# A minibinder against an Imm33 domain protein

The target was an immunity protein Imm33 domain-containing protein from Actinomycetes, possibly a single domain of it.

Target sequence: MWFGDLAKAAIVSARVARDGVPAGWLYREDPDHDGDSGWRVFAGDESQEYVDDSANAAVVPLRDLIKAEPALEELFEAPSGSAFERGADGFVKAER

Starting minibinder, 85 residues: SPEEAEALRREVYRIILTLYHLKSSYERGLVSAEELIEKLEEFIEDAERLLEMAERLGSEEYARILRRKIREAEELIEELERMLA

A model of the two together, with the target as the first chain:
């Protein structure tokens, strides 16, 4: 995997990508293809019905997510299997 | 067709997000193990339909992704069933 490759993309809920809601939880799985960072990003308020609608999924380069929310940059360095949840004082590592 | 390929792409992204959202719902205690199994079975049916579309369109990349997600869901069902036995 390309270290620090911010041109790679995440798959992101439209709540974050389109509606501008700050990321509320995110996890990294093994990439599915070369352009995939493995990051999956949610606001945290999505219902199953919302997520089940393909109009509500977006592909966003990591650099664009960082531009909107700079705190994500250091999180994106975490290896596959990592998960983070927004707490009162910032992101905390979540138990998988 | 280009329209079918675009639709498949969006559906594959949806499938990827849906599987993790289901897992998270269970981990958070929002659904029971039995409820998660039912939802995973529905997820597999949905993903299998999309896999057939990917194969028809010759999209080996998406077919590979879909097969992997189906296997992940099947393995989780097996684990949950052992836990409930």

The site combined strand residues of the target, among them Ile11, Trp25, Tyr27, Phe42 and Ala57, with a helical stretch bearing Gln48, Val51 and Asp52 and loops bearing Glu29, Asp32 and Asp53. The binder laid its first helix across the strands and the helical stretch, while its third helix faced target Glu29, Asp32 and His33.

Nothing was measured in a laboratory; every structure and every effect was computed. Each mutant was made from, and compared with, the incumbent, the best design up to that point.

## The first helix along the target's surface

R14M was predicted to impair binding. Binder Arg14 had rested against target Asp52, Asp53 and Ser54, and methionine kept these neighbors. Meanwhile target Gln48 traded its hydrogen bond with binder Lys39 for one with binder His21. The likeliest cost was the loss of positive charge beside the aspartates, which a neutral side chain can touch but cannot compensate.

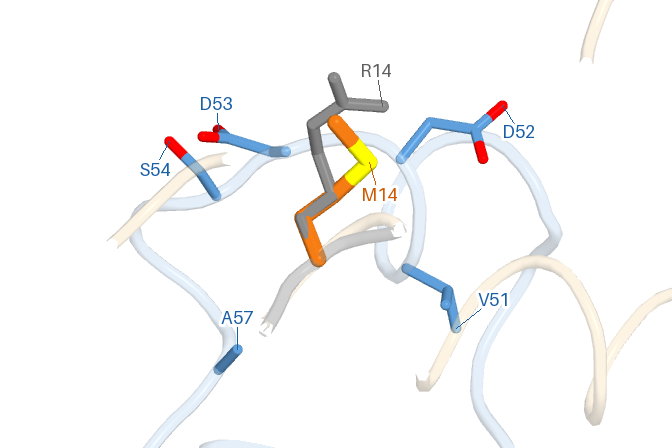
R14M, with the old side chain in gray, the new one in orange and target Val51, Asp52, Asp53, Ser54 and Ala57 in blue. These views use one predicted model apiece and draw its polar contacts as dashes; a bond that most other predictions lack is treated as absent in the text.

With L17S, predicted affinity fell steeply. Binder Leu17 had occupied a hydrophobic patch formed by target Ile11, Phe42 and Ala57. The mutant could not be placed reliably on the target, so its contacts were unknown, but a small, polar serine would be expected to cover such a patch poorly.

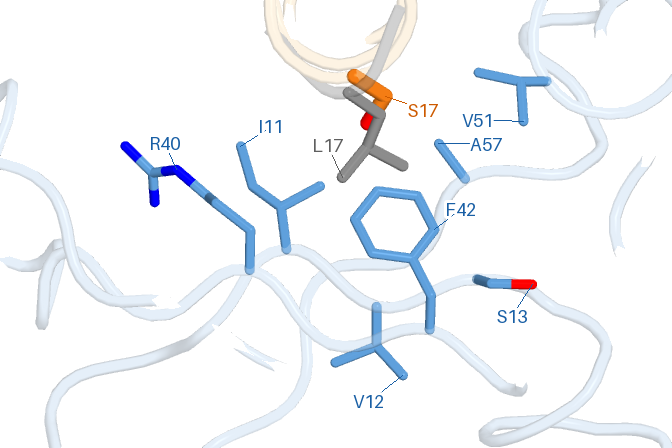
L17S, shown with target residues including Ile11, Phe42 and Ala57.

L17N was strongly disfavored by the calculation. Asparagine retained leucine's contact with target Phe42 but lost Ile11 and Ala57. Binder Tyr13 also parted from target Ile11, and binder Arg28 from target Trp25. Since asparagine is fairly close to leucine in shape, polarity was the probable fault: an amide gives up water on burial, and a nonpolar surface offers no hydrogen bonds in return.

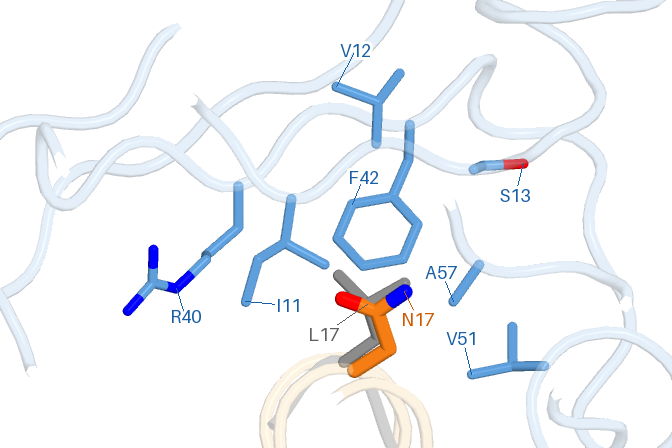
L17N amid target residues including Ile11, Phe42, Val51 and Ala57.

T18S was predicted to improve binding. Binder Thr18 had formed a hydrogen bond to target Asp52. Serine kept it, added one to the backbone of target Val51, and bonded through its own backbone to target Gln48. Removing threonine's methyl group may have let the helix settle more closely. Gln48 again switched from binder Lys39 to His21, but that had also happened with R14M and was unlikely to explain the gain alone. T18S was carried forward.

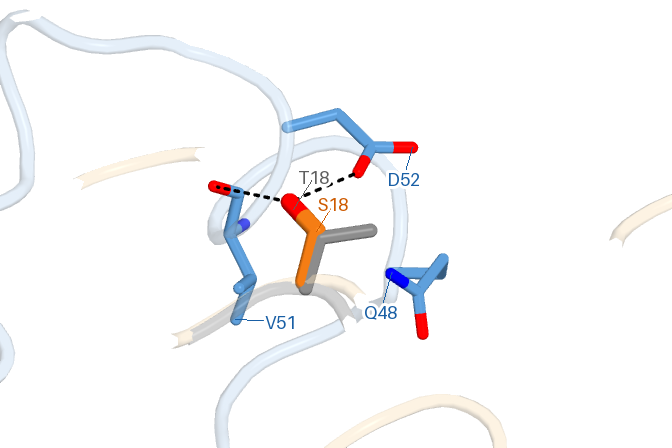
T18S beside target Gln48, Val51 and Asp52.

R28N was predicted to be severely damaging. Binder Arg28, near the end of the first helix, had lain against target Trp25. Asparagine found no lasting partner, and the binder adopted a different pose. Arginine's long chain and flat guanidinium group suit an indole ring, and they may have helped fix the orientation of the helix.

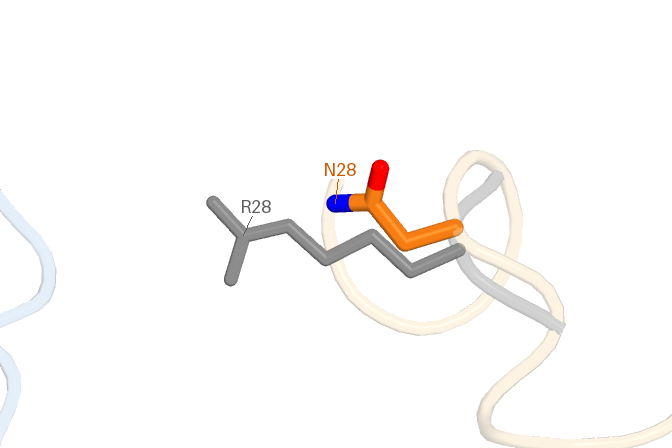
R28N, with the old binder superimposed on the new pose and no target residue near enough to draw.

The calculation heavily disfavored L17F. Phenylalanine preserved leucine's contacts with target Ile11, Phe42 and Ala57 and extended to Val12, Ser13, Arg40 and Val51. Binder Ile16 and Ile65 also gained contacts, with target Asp32 and His33 respectively. These additions did not explain the result. The rigid ring may have crowded a space suited to leucine, touching more of the target while fitting it less well.

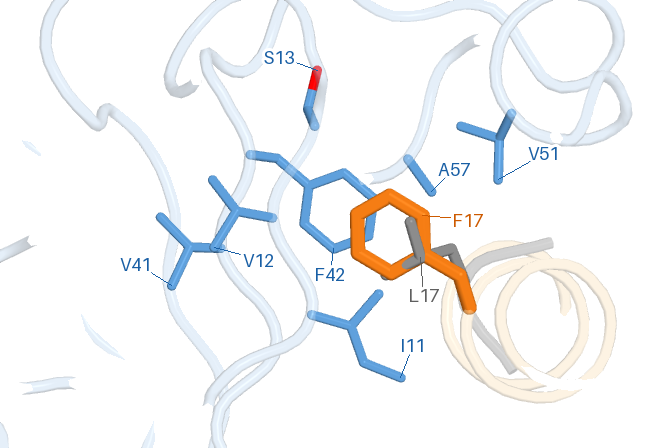
L17F with target Ile11, Val12, Ser13, Val41, Phe42, Val51 and Ala57.

With Y20Q, predicted affinity rose. Binder Tyr20 had sat against target Trp25, Tyr27 and Phe42; glutamine gave up Trp25, kept the other rings and reached target Arg40. Nearby, binder Leu17 gained target Ser13 and Val51, and binder Ile16 gained target Asp32. A slimmer, more flexible side chain apparently let its neighbors seat better, and its amide may have suited a position between aromatic and charged groups. Y20Q joined T18S in the incumbent.

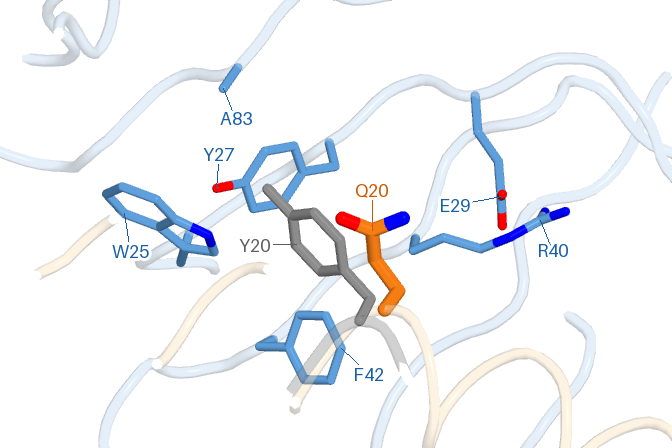
Y20Q among target residues including Trp25, Tyr27, Arg40 and Phe42.

E27W was predicted to be advantageous. Binder Glu27 had made no persistent contact, whereas tryptophan lay against target Tyr27 and Arg96. The adjacent binder Arg28 also gained a hydrogen bond to the backbone of target Gly44. A broad indole can engage both an aromatic ring and a cation, which plausibly brought an idle position into the interface. The incumbent became T18S/Y20Q/E27W.

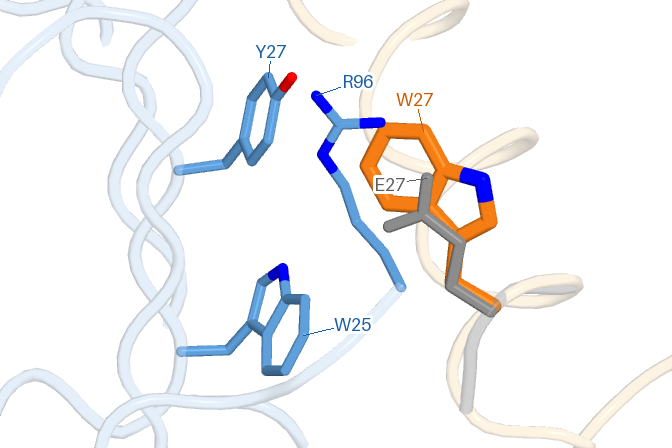
E27W beside target Trp25, Tyr27 and Arg96.

R14Y lowered predicted affinity sharply. Tyrosine kept arginine's contacts with target Asp52 and Ser54 but lost Asp53. Binder Ser18 lost its hydrogen bond to the backbone of target Val51 while gaining one to target Gln48, and binder Trp27 picked up target Ala83. As with methionine, the positive charge was gone, and the bulky ring may also have disturbed the next helical turn.

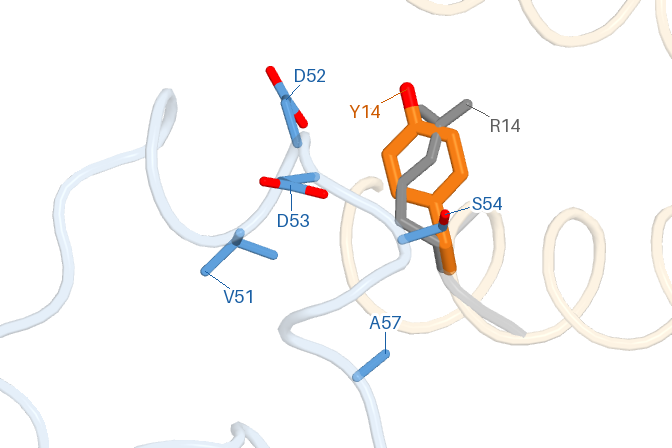
R14Y with target residues including Asp52, Asp53 and Ser54.

L17D was predicted to impair binding greatly. Aspartate still touched target Ile11 and Phe42 but gave up leucine's contacts with Ser13, Val51 and Ala57, and binder Ser18 lost its bond to the Val51 backbone. The mutant probably paid both for reduced hydrophobic contact and for drawing a carboxylate out of water onto a nonpolar surface.

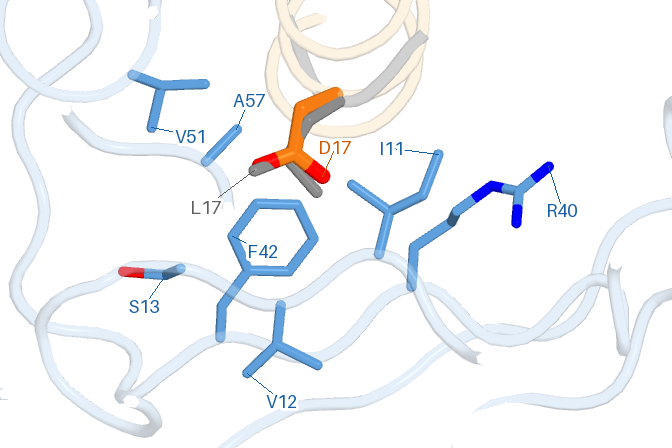
L17D amid target residues including Ile11, Ser13, Phe42, Val51 and Ala57.

## The acidic loop and the margins of the site

K69A, in the third helix, was disfavored by the calculation. In the incumbent, binder Lys69 formed salt bridges with target Glu29 and Asp32, although it lay near the positive target Arg40. Alanine had no stable contact, and other interactions lapsed: binder Ile16 with target Asp32, binder Trp27 with target Tyr27, and the hydrogen bond between binder Ser24 and target Trp25. The salt bridges seemed to outweigh any repulsion from Arg40.

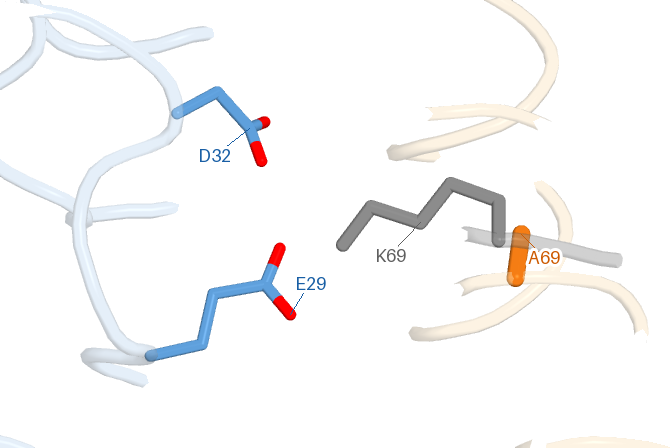
K69A opposite target Glu29 and Asp32.

L22I, in the first helix, was predicted to be tolerated. Binder Leu22 had touched target Gln48 and bonded to it through the binder's backbone. Isoleucine kept the contact without the hydrogen bond, suggesting that either aliphatic isomer could serve. With no clear gain, leucine was retained.

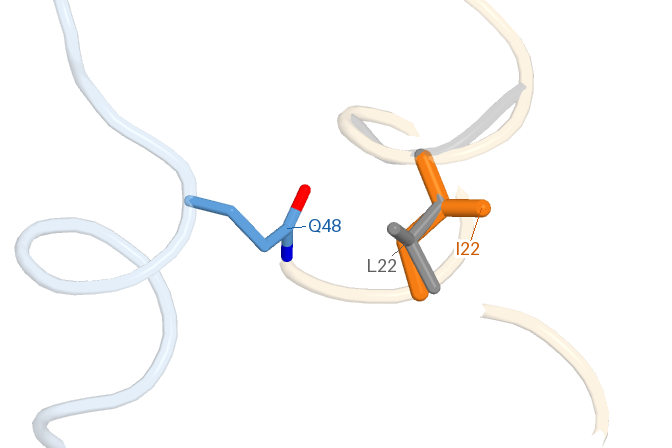
L22I next to target Gln48.

E72R left predicted affinity essentially unchanged. Binder Glu72, in the third helix, had been close to the similarly charged target Glu29. Reversing the charge removed that pairing, but arginine formed no lasting contact of its own. The repulsion was perhaps weak and screened by water, and the mutation was not kept.

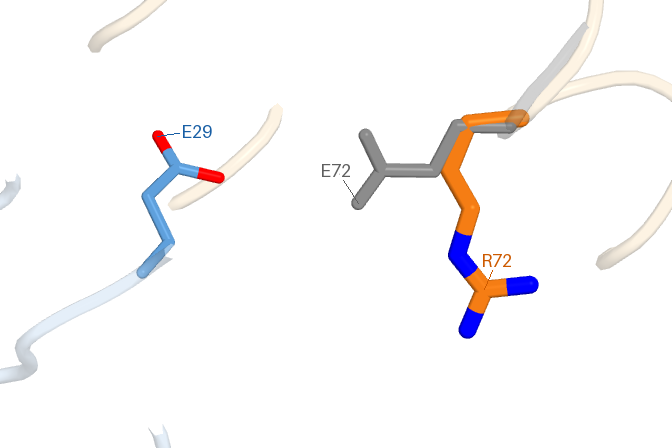
E72R with target Glu29.

V31I was neutral in the calculation. At this loop position of the binder, neither valine nor isoleucine engaged the target consistently, so the extra carbon presumably had nothing to act on. The incumbent stood.

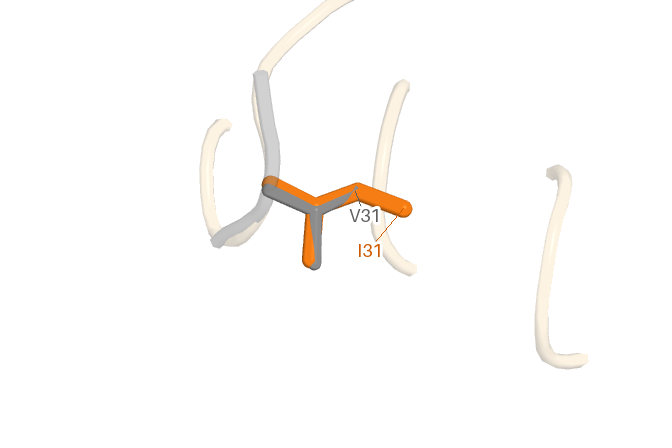
V31I, with no target residue close enough to be shown.

K69R was predicted to be tolerated, without displacing the incumbent. Arginine reproduced lysine's salt bridges to target Glu29 and Asp32, as well as its proximity to target Arg40. Set beside the alanine mutant, this suggested that a positive charge on a long side chain mattered more than the group that carried it.

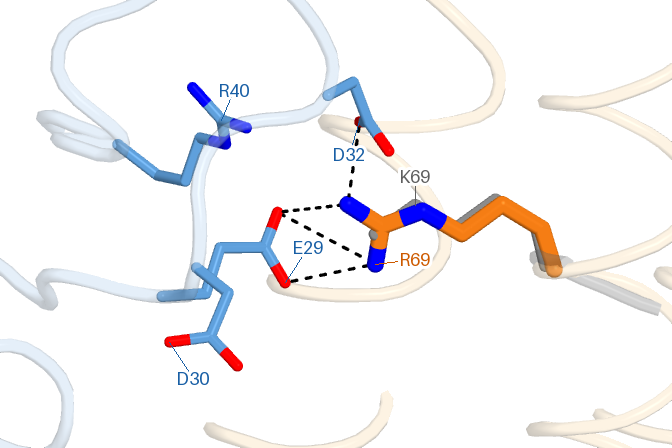
K69R with target Glu29, Asp30, Asp32 and Arg40.

## Around target Phe42 and its flanks

With H21V, predicted affinity fell a long way. Binder His21, in the first helix, had fitted among target Phe42, Glu46, Gln48 and Val51, with hydrogen bonds to Gln48 and the Glu46 backbone. Valine still touched Phe42, Gln48 and Val51 but formed neither bond. Binder Leu17 lost target Ser13 and Val51, and binder Ile16 lost target Asp32, though binder Glu61 gained target His33. Histidine's value probably lay in a flat ring that could both fill the space and satisfy polar groups.

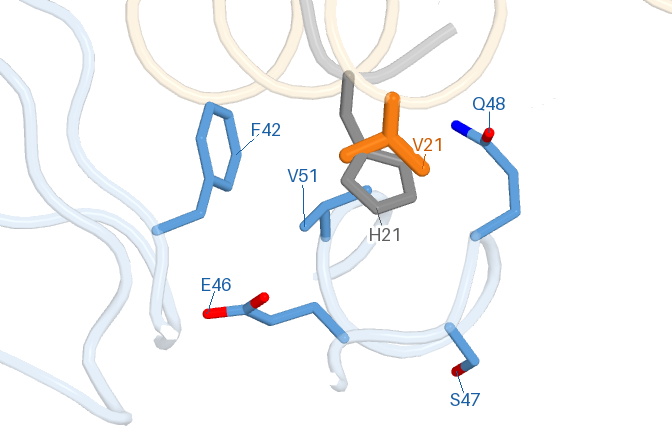
H21V among target Phe42, Glu46, Ser47, Gln48 and Val51.

K69Y was predicted to be damaging. In place of lysine's salt bridges, tyrosine lay against target Glu29 and Asp32 and formed hydrogen bonds with both and with target Arg40. Binder Gln20 gained a bond to Glu29, and binder Arg68 one to the backbone of target Asp30. However, binder Ile16 and Leu17 lost the same contacts as in H21V. Neutral hydrogen bonds apparently could not replace charge pairing at this acidic loop, and looser seating of the first helix may have added to the cost.

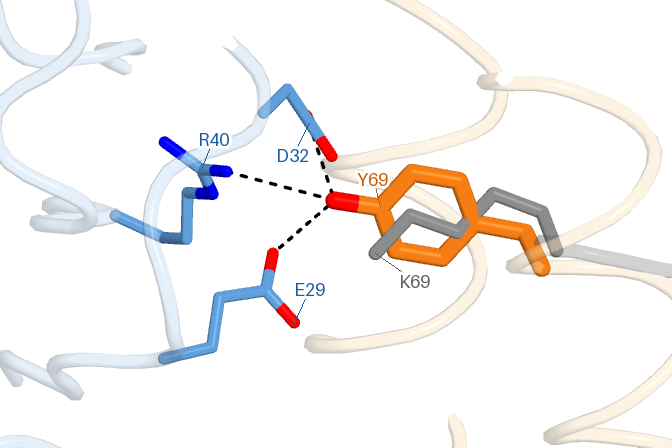
K69Y facing target Glu29, Asp32 and Arg40.

The calculation disfavored W27Y. The binder's new tyrosine kept tryptophan's contact with target Arg96 but no longer reached target Tyr27. Binder Ser24 lost its hydrogen bond to target Trp25, and binder Arg28 lost both its bond to the target's Gly44 backbone and a salt bridge to target Glu85. An aromatic ring alone seemed insufficient; the larger indole probably steadied this whole end of the helix.

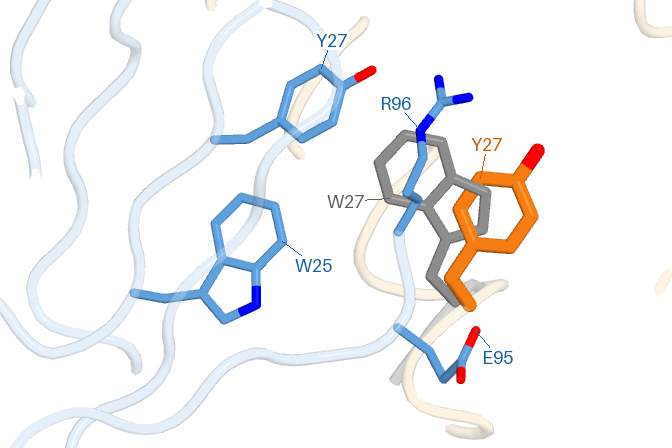
W27Y on the binder, with target Trp25, Tyr27, Glu95 and Arg96.

L17G was predicted to impair binding. Glycine only grazed target Ile11, Phe42 and Val51 and lacked leucine's contacts with Ser13 and Ala57, while binder His21 ceased to rest against target Glu46. The penalty was smaller than for serine, asparagine, phenylalanine or aspartate, although only aspartate had been tried in the same incumbent. Leaving the hydrophobic patch vacant may have cost less than pressing a polar or oversized group into it.

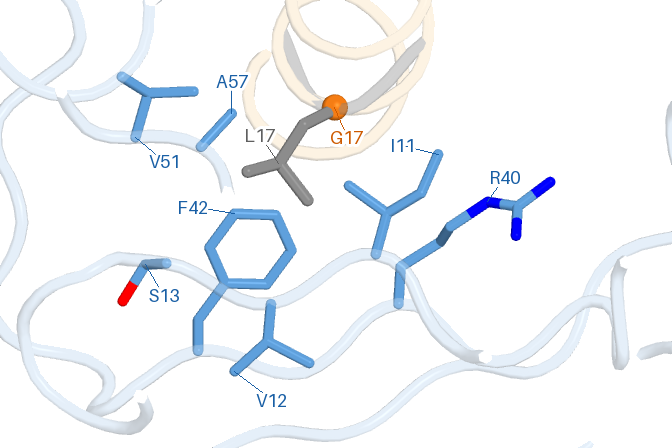
L17G with target residues including Ile11, Phe42, Val51 and Ala57.

## The interface as a whole

The best design overall was T18S/Y20Q/E27W. The calculation favored it by a wide margin over the starting minibinder and modelled its interface with confidence.

Final sequence: SPEEAEALRREVYRIILSLQHLKSSYWRGLVSAEELIEKLEEFIEDAERLLEMAERLGSEEYARILRRKIREAEELIEELERMLA

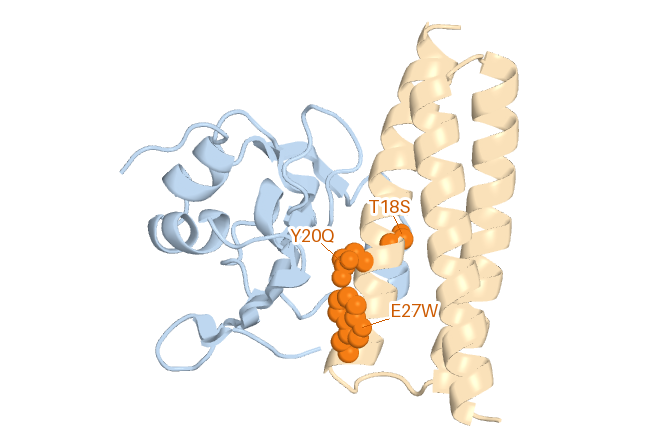
The final complex, with the target in pale blue, the binder in pale orange and the side chains changed by T18S/Y20Q/E27W as orange spheres.

The predictions favored a helix anchored by binder Leu17 and His21: a medium-sized aliphatic side chain on the target's Ile11, Phe42 and Ala57 patch, and a ring able to hydrogen-bond with target Gln48 and the Glu46 backbone. Beside these anchors they preferred slimmer polar residues, serine over threonine at binder position 18 and glutamine over tyrosine at 20. Toward the end of the helix they favored size and reach, with binder Trp27 spanning target Tyr27 and Arg96, and binder Arg28 lying against target Trp25. The target's acidic regions were best met by cations, with binder Arg14 beside Asp52 and Asp53, and lysine or arginine at binder position 69 beside Glu29 and Asp32.

Binder positions 22, 31 and 72 were indifferent to the one substitution tried at each. The changes to avoid, according to the predictions, were a polar, charged, bulky or absent side chain at binder position 17, loss of the hydrogen-bonding ring at 21, smaller residues at 27 or 28, and neutral residues at 14 or 69, even where a replacement made more contacts.